# Refining a nanobody against an EthD domain-containing protein

The starting design is a nanobody (VHH) that sits against a helical stretch and a nearby strand of an EthD domain-containing protein from the leotiomyceta fungi. All structures and outcomes here are computed predictions, and none has been measured in an experiment.

Target sequence: MASTTSPNTSQATVLYPNTDASTFDLEYYLKTHMPLVDEHWGPKGLKGWTITKYVTADGNEPKFSIAAVLTWESDAHALDALKSEAAKIVLGDIPKFSNVEPVVMLGSVIAAKGSMS

Starting nanobody: QVQLVESGGGLVQAGGSLRLSCAASERTFSIKSMGWFRQAPGKEREFVAAIMFIINLTDYADSVKGRFTISRDNNKNTISLQMNSLKPEDTAVYYCAAWLQRGLIKKESDADHWGQGTQVTVSS

In silico complex, binder last:
């Protein structure tokens, strides 16, 4: 039986609500929090991440201000990381940059297409 | 400030079932996780089950996996513990616990708040 790395990756999507009272420290997030994530979850199968700052569209405020999409080697890696001691450090850091609870969803990537120019 | 109120304990025969509930009194403060610990006479308090609210992630002590199910009521700081296939060694005072900080649900014995406990007695 051939041994290959599974293409079946998992994603944790983290959405920070945008309300009249919400705050988000983007500088801390990028300069301090995300390096903390890399330090603690990189060794546990975190393959990469993207951070999106949502924009006002046609005069309408977005429901969420910031999204992080974290890509893991597998569902098992993502779940193990969330249950680990490292999660206490990473998730415990959230109050340093956000005064709102994020919405967190975990899912398997079931389809992907390459870059489209 | 946060008060945890357990209910549902009692006496049951081995092989039977019980459902425990725990309601948190505080509506304006954010509880991040809730769970159950138990303490049998002469033993240290031990982890039973917890649920981390951010994604409803559950965890269980090995001794109860497959027999106990922790769940959370929607839109409330209330959890339940369905206990099936009960054994005499499950006899203990069951304590509800709450965590105000995010982190491991597996067992941080320094939970921020504790209930008064409810007795579960499983007779042979």
């Amino acid at each position: 039986m051939a041994s290959t790395t599974s293409p079946n990756t998992s994603q944790a999507t983290v959405l920070y609500p945008n309300t009249d009272a919400s705050t988000f420290d983007l500088e801390y997030y990028l300069k301090t929090h995300m390096p903390l994530v890399d330090e603690h979850w990189g060794p546990k199968g975190l393959k990469g991440w993207t951070i999106t700052k949502y924009v006002t569209a046609d005069g309408n405020e977005p429901k969420f201000s910031i999204a992080a999409v974290l890509t893991w080697e597998s569902d098992a890696h993502a779940l193990d990381a969330l249950k680990s001691e490292a999660a206490k450090i990473v998730l415990g850091d959230i109050p340093k940059f956000s005064n709102v609870e994020p919405v967190v969803m975990l899912g398997s990537v079931i389809a992907a297409k390459g870059s489209m120019s | 400030q946060v008060q945890l109120v357990e209910s549902g304990g009692g006496l049951v025969q081995a092989g039977g079932s019980l459902r425990l509930s725990c309601a948190a009194s505080e509506r304006t403060f954010s509880i991040k996780s809730m769970g159950w610990f138990r303490q049998a006479p002469g033993k240290e308090r031990e982890f039973v089950a917890a649920i981390m609210f951010i994604i409803n992630l559950t965890d269980y002590a090995d001794s109860v996996k497959g027999r106990f199910t922790i769940s959370r009521d929607n839109n409330k700081n209330t959890i339940s513990l369905q206990m099936n296939s009960l054994k005499p060694e499950d006899t203990a005072v069951y304590y509800c616990a709450a965590w105000l900080q995010r982190g491991l649900i597996k067992k941080e014995s320094d939970a921020d708040h504790w209930g008064q406990g409810t007795q579960v007695t499983v007779s042979s």

Residues are numbered sequentially along each chain, not by an antibody scheme. The binder's CDR2 supplies a hydrophobic patch: M52 rests on target L91 and L57 on target L82 and K83, all helical residues, while I54 and I55 meet target V104 in the strand. In CDR3, L104 lies against target K83, and R102 against target L91 and I94. Both R102 and K32 of CDR1 form salt bridges with E101 in a target loop.

Each mutant is made from the best design so far, called the incumbent, and compared with it.

## 1. I55K and E108Y

Binder I55 rests on target V104, while E108 in CDR3 has no steady contact. The pair is predicted to be very harmful and is dropped. No reliable pose emerges. A lysine charge beside hydrophobic V104 is a plausible cause, though E108Y may contribute.

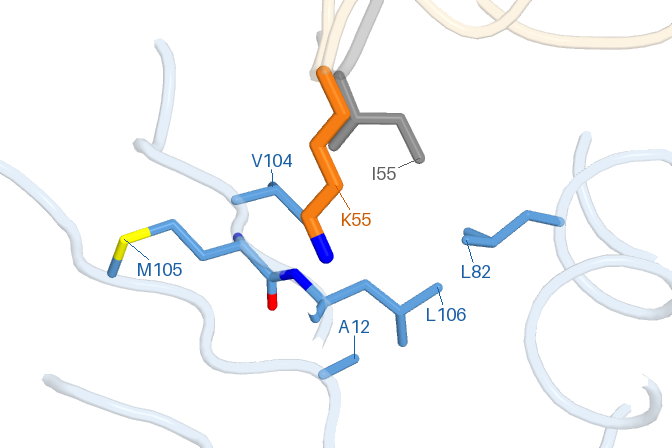
I55K laid onto the incumbent's pose, with the old side chain gray, the new one orange, and target residues including L82, V104 and L106 blue. These views use one predicted model apiece and draw its polar contacts as dashes; the text follows the consensus of the predictions, so the two can differ.

## 2. I55L

The binder isoleucine against target V104 now becomes its isomer, leucine. The mutation is predicted to be neutral, and the incumbent stays. L55 still meets V104, suggesting that this spot accepts more than one aliphatic shape.

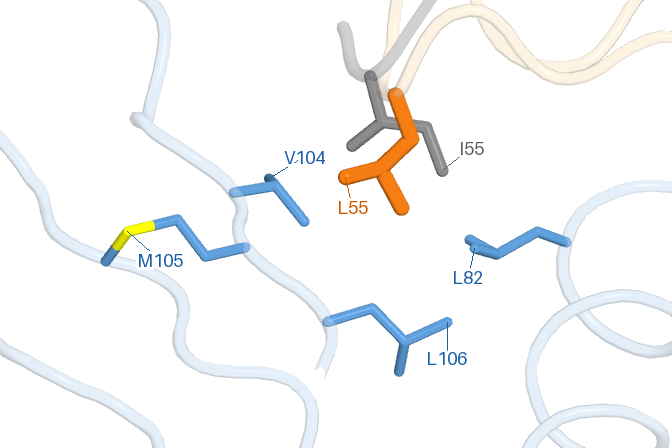
I55L beside target L82, V104, M105 and L106.

## 3. T58A and S109D

Binder T58 in CDR2 only grazes target K83, and S109 in CDR3 has no steady partner. The pair is predicted to be beneficial, and this mutant becomes the incumbent. A58 and D109 are no more engaged than their predecessors, but binder I54 gains contact with target P102. The effect may be indirect, and neither mutation can be credited alone.

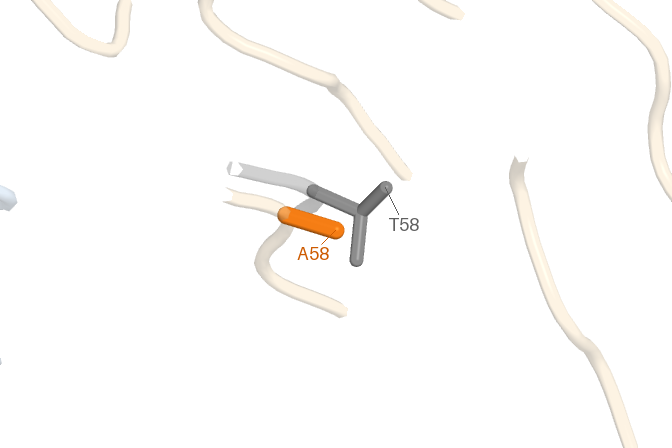
T58A, with no target residue close enough to be drawn.

## 4. L104Y

Binder L104, which lies against target K83, becomes a larger, aromatic residue. The change is predicted to be harmless but brings no advantage, so it is not kept. Y104 stays on K83 while the pose shifts. Binder M52 reaches target K83, and Q101 meets target K88, their backbones hydrogen bonding. Meanwhile, binder I54 leaves target P102, and L57 leaves target L79 and L82. The gains and losses may cancel.

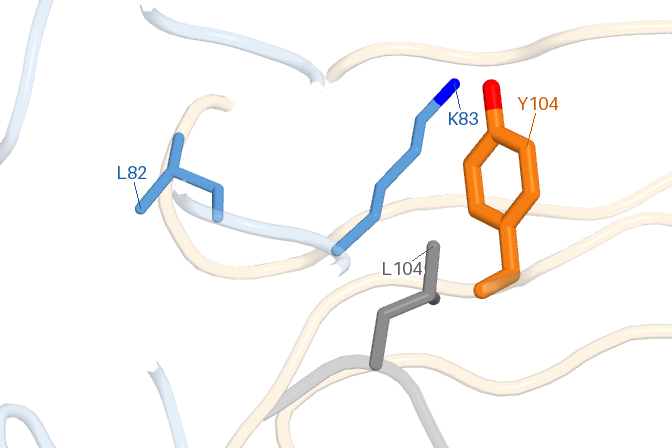
L104Y beside target L82 and K83.

## 5. I55V and R102Y

Binder I55 touches target V104. R102 lies along target L91, I94 and P95 and pairs with E101. Together the mutations are expected to help, and both join T58A and S109D in the incumbent. V55 keeps the V104 contact, while Y102 rests on L91 and hydrogen bonds to E101. Tyrosine plausibly suits a hydrophobic surface with an acidic edge, although its contribution cannot be separated from that of valine.

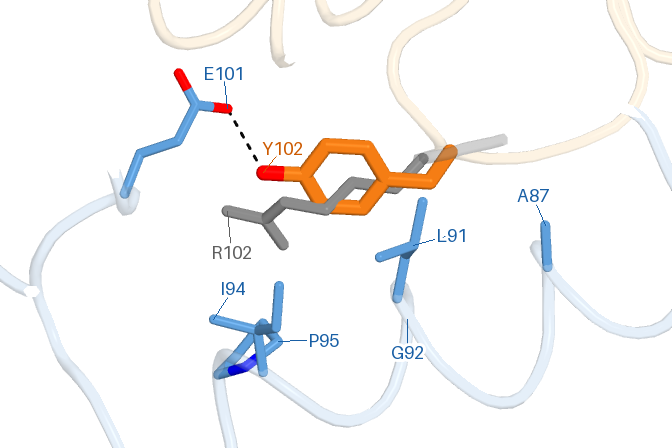
R102Y among target residues including L91, I94, P95 and E101.

## 6. D59S and L104R

In the incumbent, D59 of CDR2 lies against target K83 and forms a salt bridge with it, while L104 now rests on target S84 and E85. The mutant is inferior by the score and is discarded. S59 hydrogen bonds to K83 and R104 forms a salt bridge with E85, but binder I54 loses target E101 and L57 loses target L82. The new charge pair apparently does not repay the lost bridge and packing.

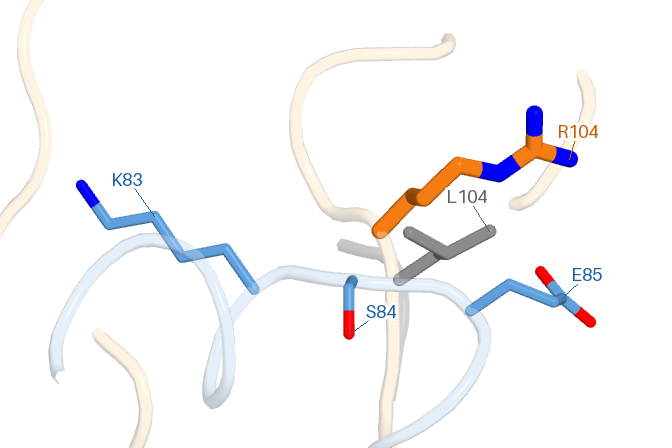
L104R beside target K83, S84 and E85.

## 7. Y102K and D110Y

Binder Y102 touches target L91 and hydrogen bonds to E101, while D110 in CDR3 forms a salt bridge with target K88. The pair is predicted to be strongly deleterious and is rejected. The binder cannot be placed with confidence, so its new contacts are unknown. Losing the ring on L91, the acidic partner for K88, or both could be responsible.

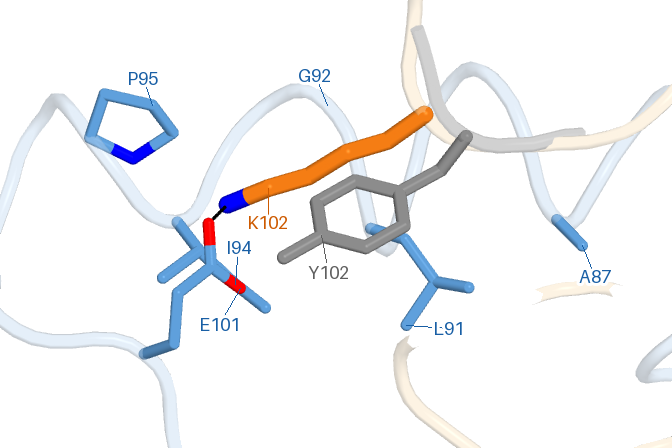
Y102K with target residues including L91, I94 and E101.

## 8. L57I and Y102T

Binder L57 sits against target L79, L82 and K83, and Y102 spans target L91 and E101. These mutations are expected to hurt, and the incumbent stands. I57 keeps its neighbours and adds target L106, and the backbone of binder A58 gains a hydrogen bond to K83. T102 touches L91 but no longer bonds to E101. The shorter side chain at 102 is a likely cause, though L57I is not tested alone.

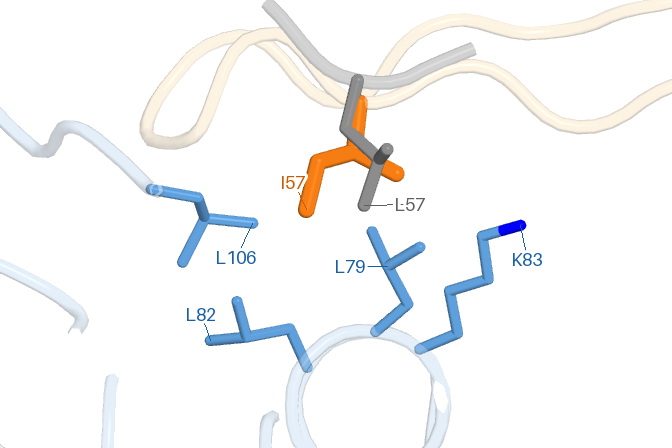
L57I among target L79, L82, K83 and L106.

## 9. K32E

This mutation reverses the charge of binder K32, a salt bridge partner of target E101. It is predicted to be harmful and is not kept. E32 puts a negative charge near E101, and binder Y102 loses its hydrogen bond to that residue, although V55 gains target L82. Repulsion between the carboxylates is the simplest explanation.

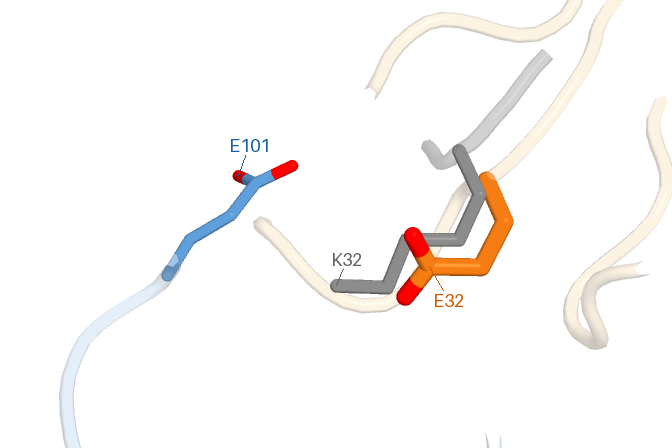
K32E beside target E101.

## 10. Y102F and L104F

Binder Y102, on target L91, gives up the hydroxyl group available for bonding to E101. L104, on target S84 and E85, also becomes phenylalanine. The pair is predicted to be neutral, leaving the incumbent in place. F102 lies against target L91, I94 and E101, while F104 only brushes K88. Binder V55 gains target L106, and I105 gains target E85 and K88. The ring at 102 may matter more than its hydrogen bond, unless the added packing masks a loss.

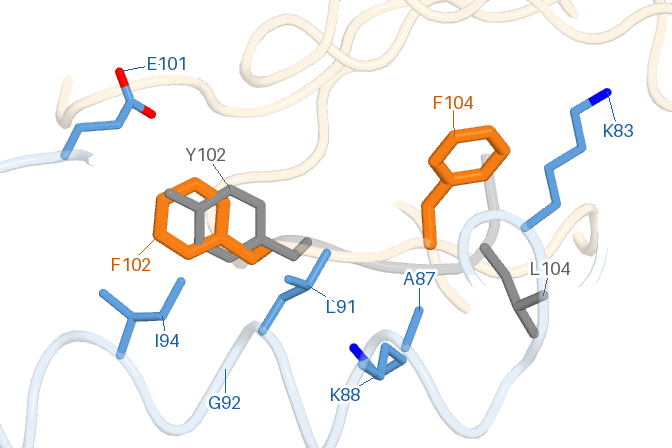
Y102F and L104F with target residues including K83, K88, L91, I94 and E101.

## 11. G103D

Binder G103 in CDR3 makes only glancing contact with target A87 and K88. An aspartate here is predicted to be deleterious, so glycine stays. D103 lies against K88 and forms a salt bridge with it, but binder L57 loses target L82. The new charge may draw the binder away from useful packing or compete with binder D110 for K88.

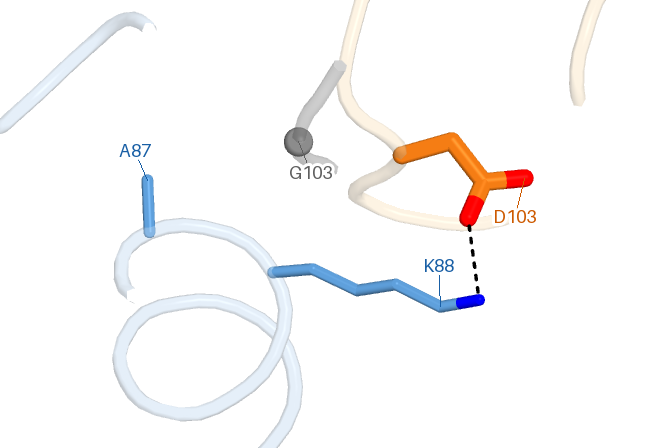
G103D beside target A87 and K88.

## 12. V55D and D59Y

Binder V55 rests on target V104, and D59 pairs with target K83. The mutant is far inferior by the score and is dropped. It yields no trustworthy pose. As in mutant 1, a charge at position 55 probably suits the hydrophobic strand surface poorly, but removing the K83 salt bridge could also be costly.

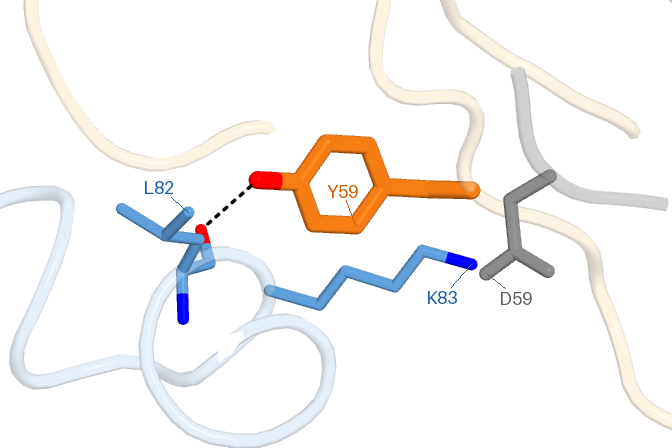
D59Y with target L82 and K83.

## 13. Q101S and Y102L

Binder Q101 has no steady contact, whereas Y102 engages target L91 and E101. The pair is expected to hurt and is set aside. S101 remains unengaged, and L102 keeps L91 without bonding to E101. Taken with mutants 8 and 10, this suggests that a ring serves better here than a smaller side chain, though each comparison includes a second mutation.

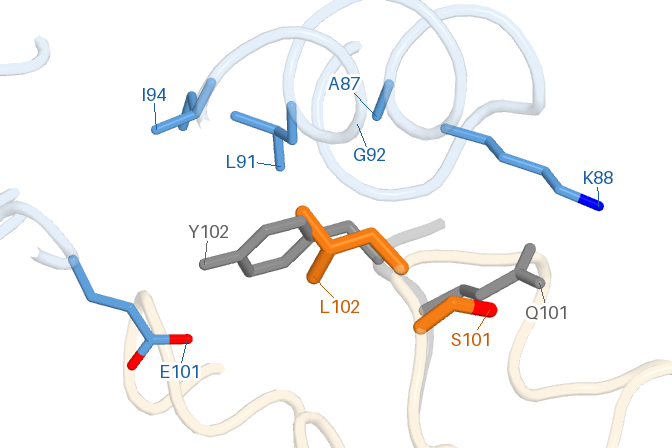
Y102L and Q101S with target residues including K88, L91, I94 and E101.

## 14. G103I

Binder G103, at the fringe of target A87 and K88, now receives a bulky hydrophobic side chain. The mutation is predicted to be neutral and is not adopted. I103 only skims K88. Elsewhere, binder M52 gains target L91, V55 gains target L106, and Q101 hydrogen bonds to target K88, all without a net advantage. There seems to be room at 103, so size alone probably does not explain the aspartate result.

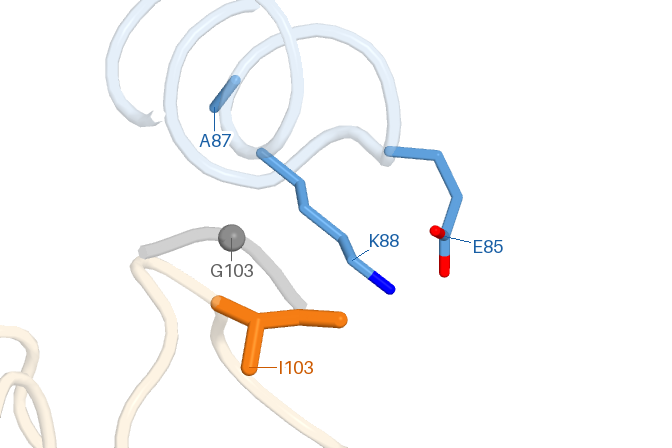
G103I beside target E85, A87 and K88.

## 15. W99F

Binder W99 in CDR3, which has no steady target contact, becomes a smaller aromatic residue. The mutation is predicted to be highly beneficial and enters the incumbent. F99 lies against target K88. Binder M52 gains target L91, V55 gains target L106, and L104 gains target K83, while the salt bridge between binder K32 and target E101 disappears. The smaller ring may let the loops settle more closely onto the target.

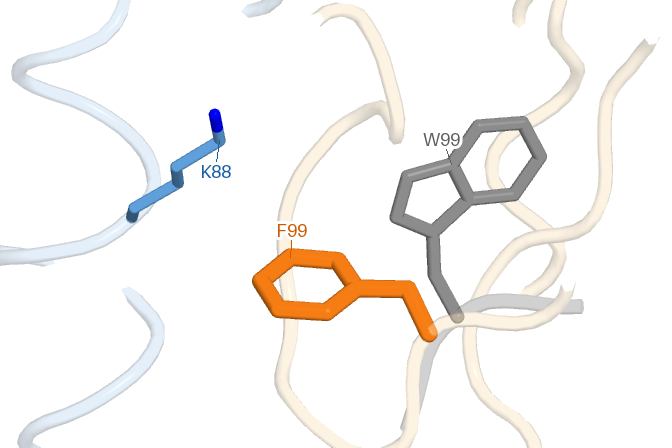
W99F beside target K88.

## The resulting design

The best design is mutant 15, which carries I55V, T58A, W99F, R102Y and S109D. It is far superior to the start by the score, and its interface is predicted with confidence.

Final nanobody: QVQLVESGGGLVQAGGSLRLSCAASERTFSIKSMGWFRQAPGKEREFVAAIMFIVNLADYADSVKGRFTISRDNNKNTISLQMNSLKPEDTAVYYCAAFLQYGLIKKEDDADHWGQGTQVTVSS

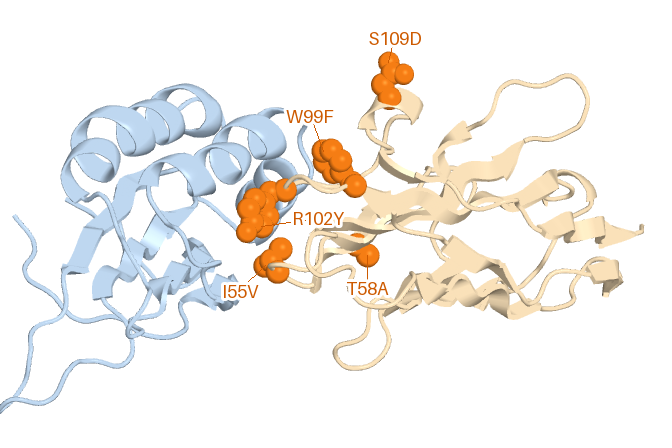
The whole final complex, with the target pale blue, the binder pale orange, and side chains that differ from the start as orange spheres.

## What this target wants from a binder

The predictions favor a hydrophobic CDR2, with binder M52 and L57 covering target L82, K83 and L91, and I54 and V55 covering the stretch around target P102, V104 and L106. In CDR3 they favor phenylalanine over tryptophan at 99, against target K88, which is the only gain traced to a single mutation. They also appear to favor an aromatic ring at 102, over target L91, I94 and E101.

Complementary charges surround this packing in the final model: binder D59 pairs with target K83, K107 with target E85, and D110 with target K88, although D110 also lies near the like charge of E85. The mutants that replace D59 or D110 fare worse, each with a second mutation present.

The predictions argue against an acid at binder position 32 or 103 and, less directly, against a charge at 55 or a smaller, nonaromatic residue at 102. Larger rings at 104 offer no evident gain. Overall, they favor preserving the fit of the hydrophobic surface over adding a salt bridge at its expense.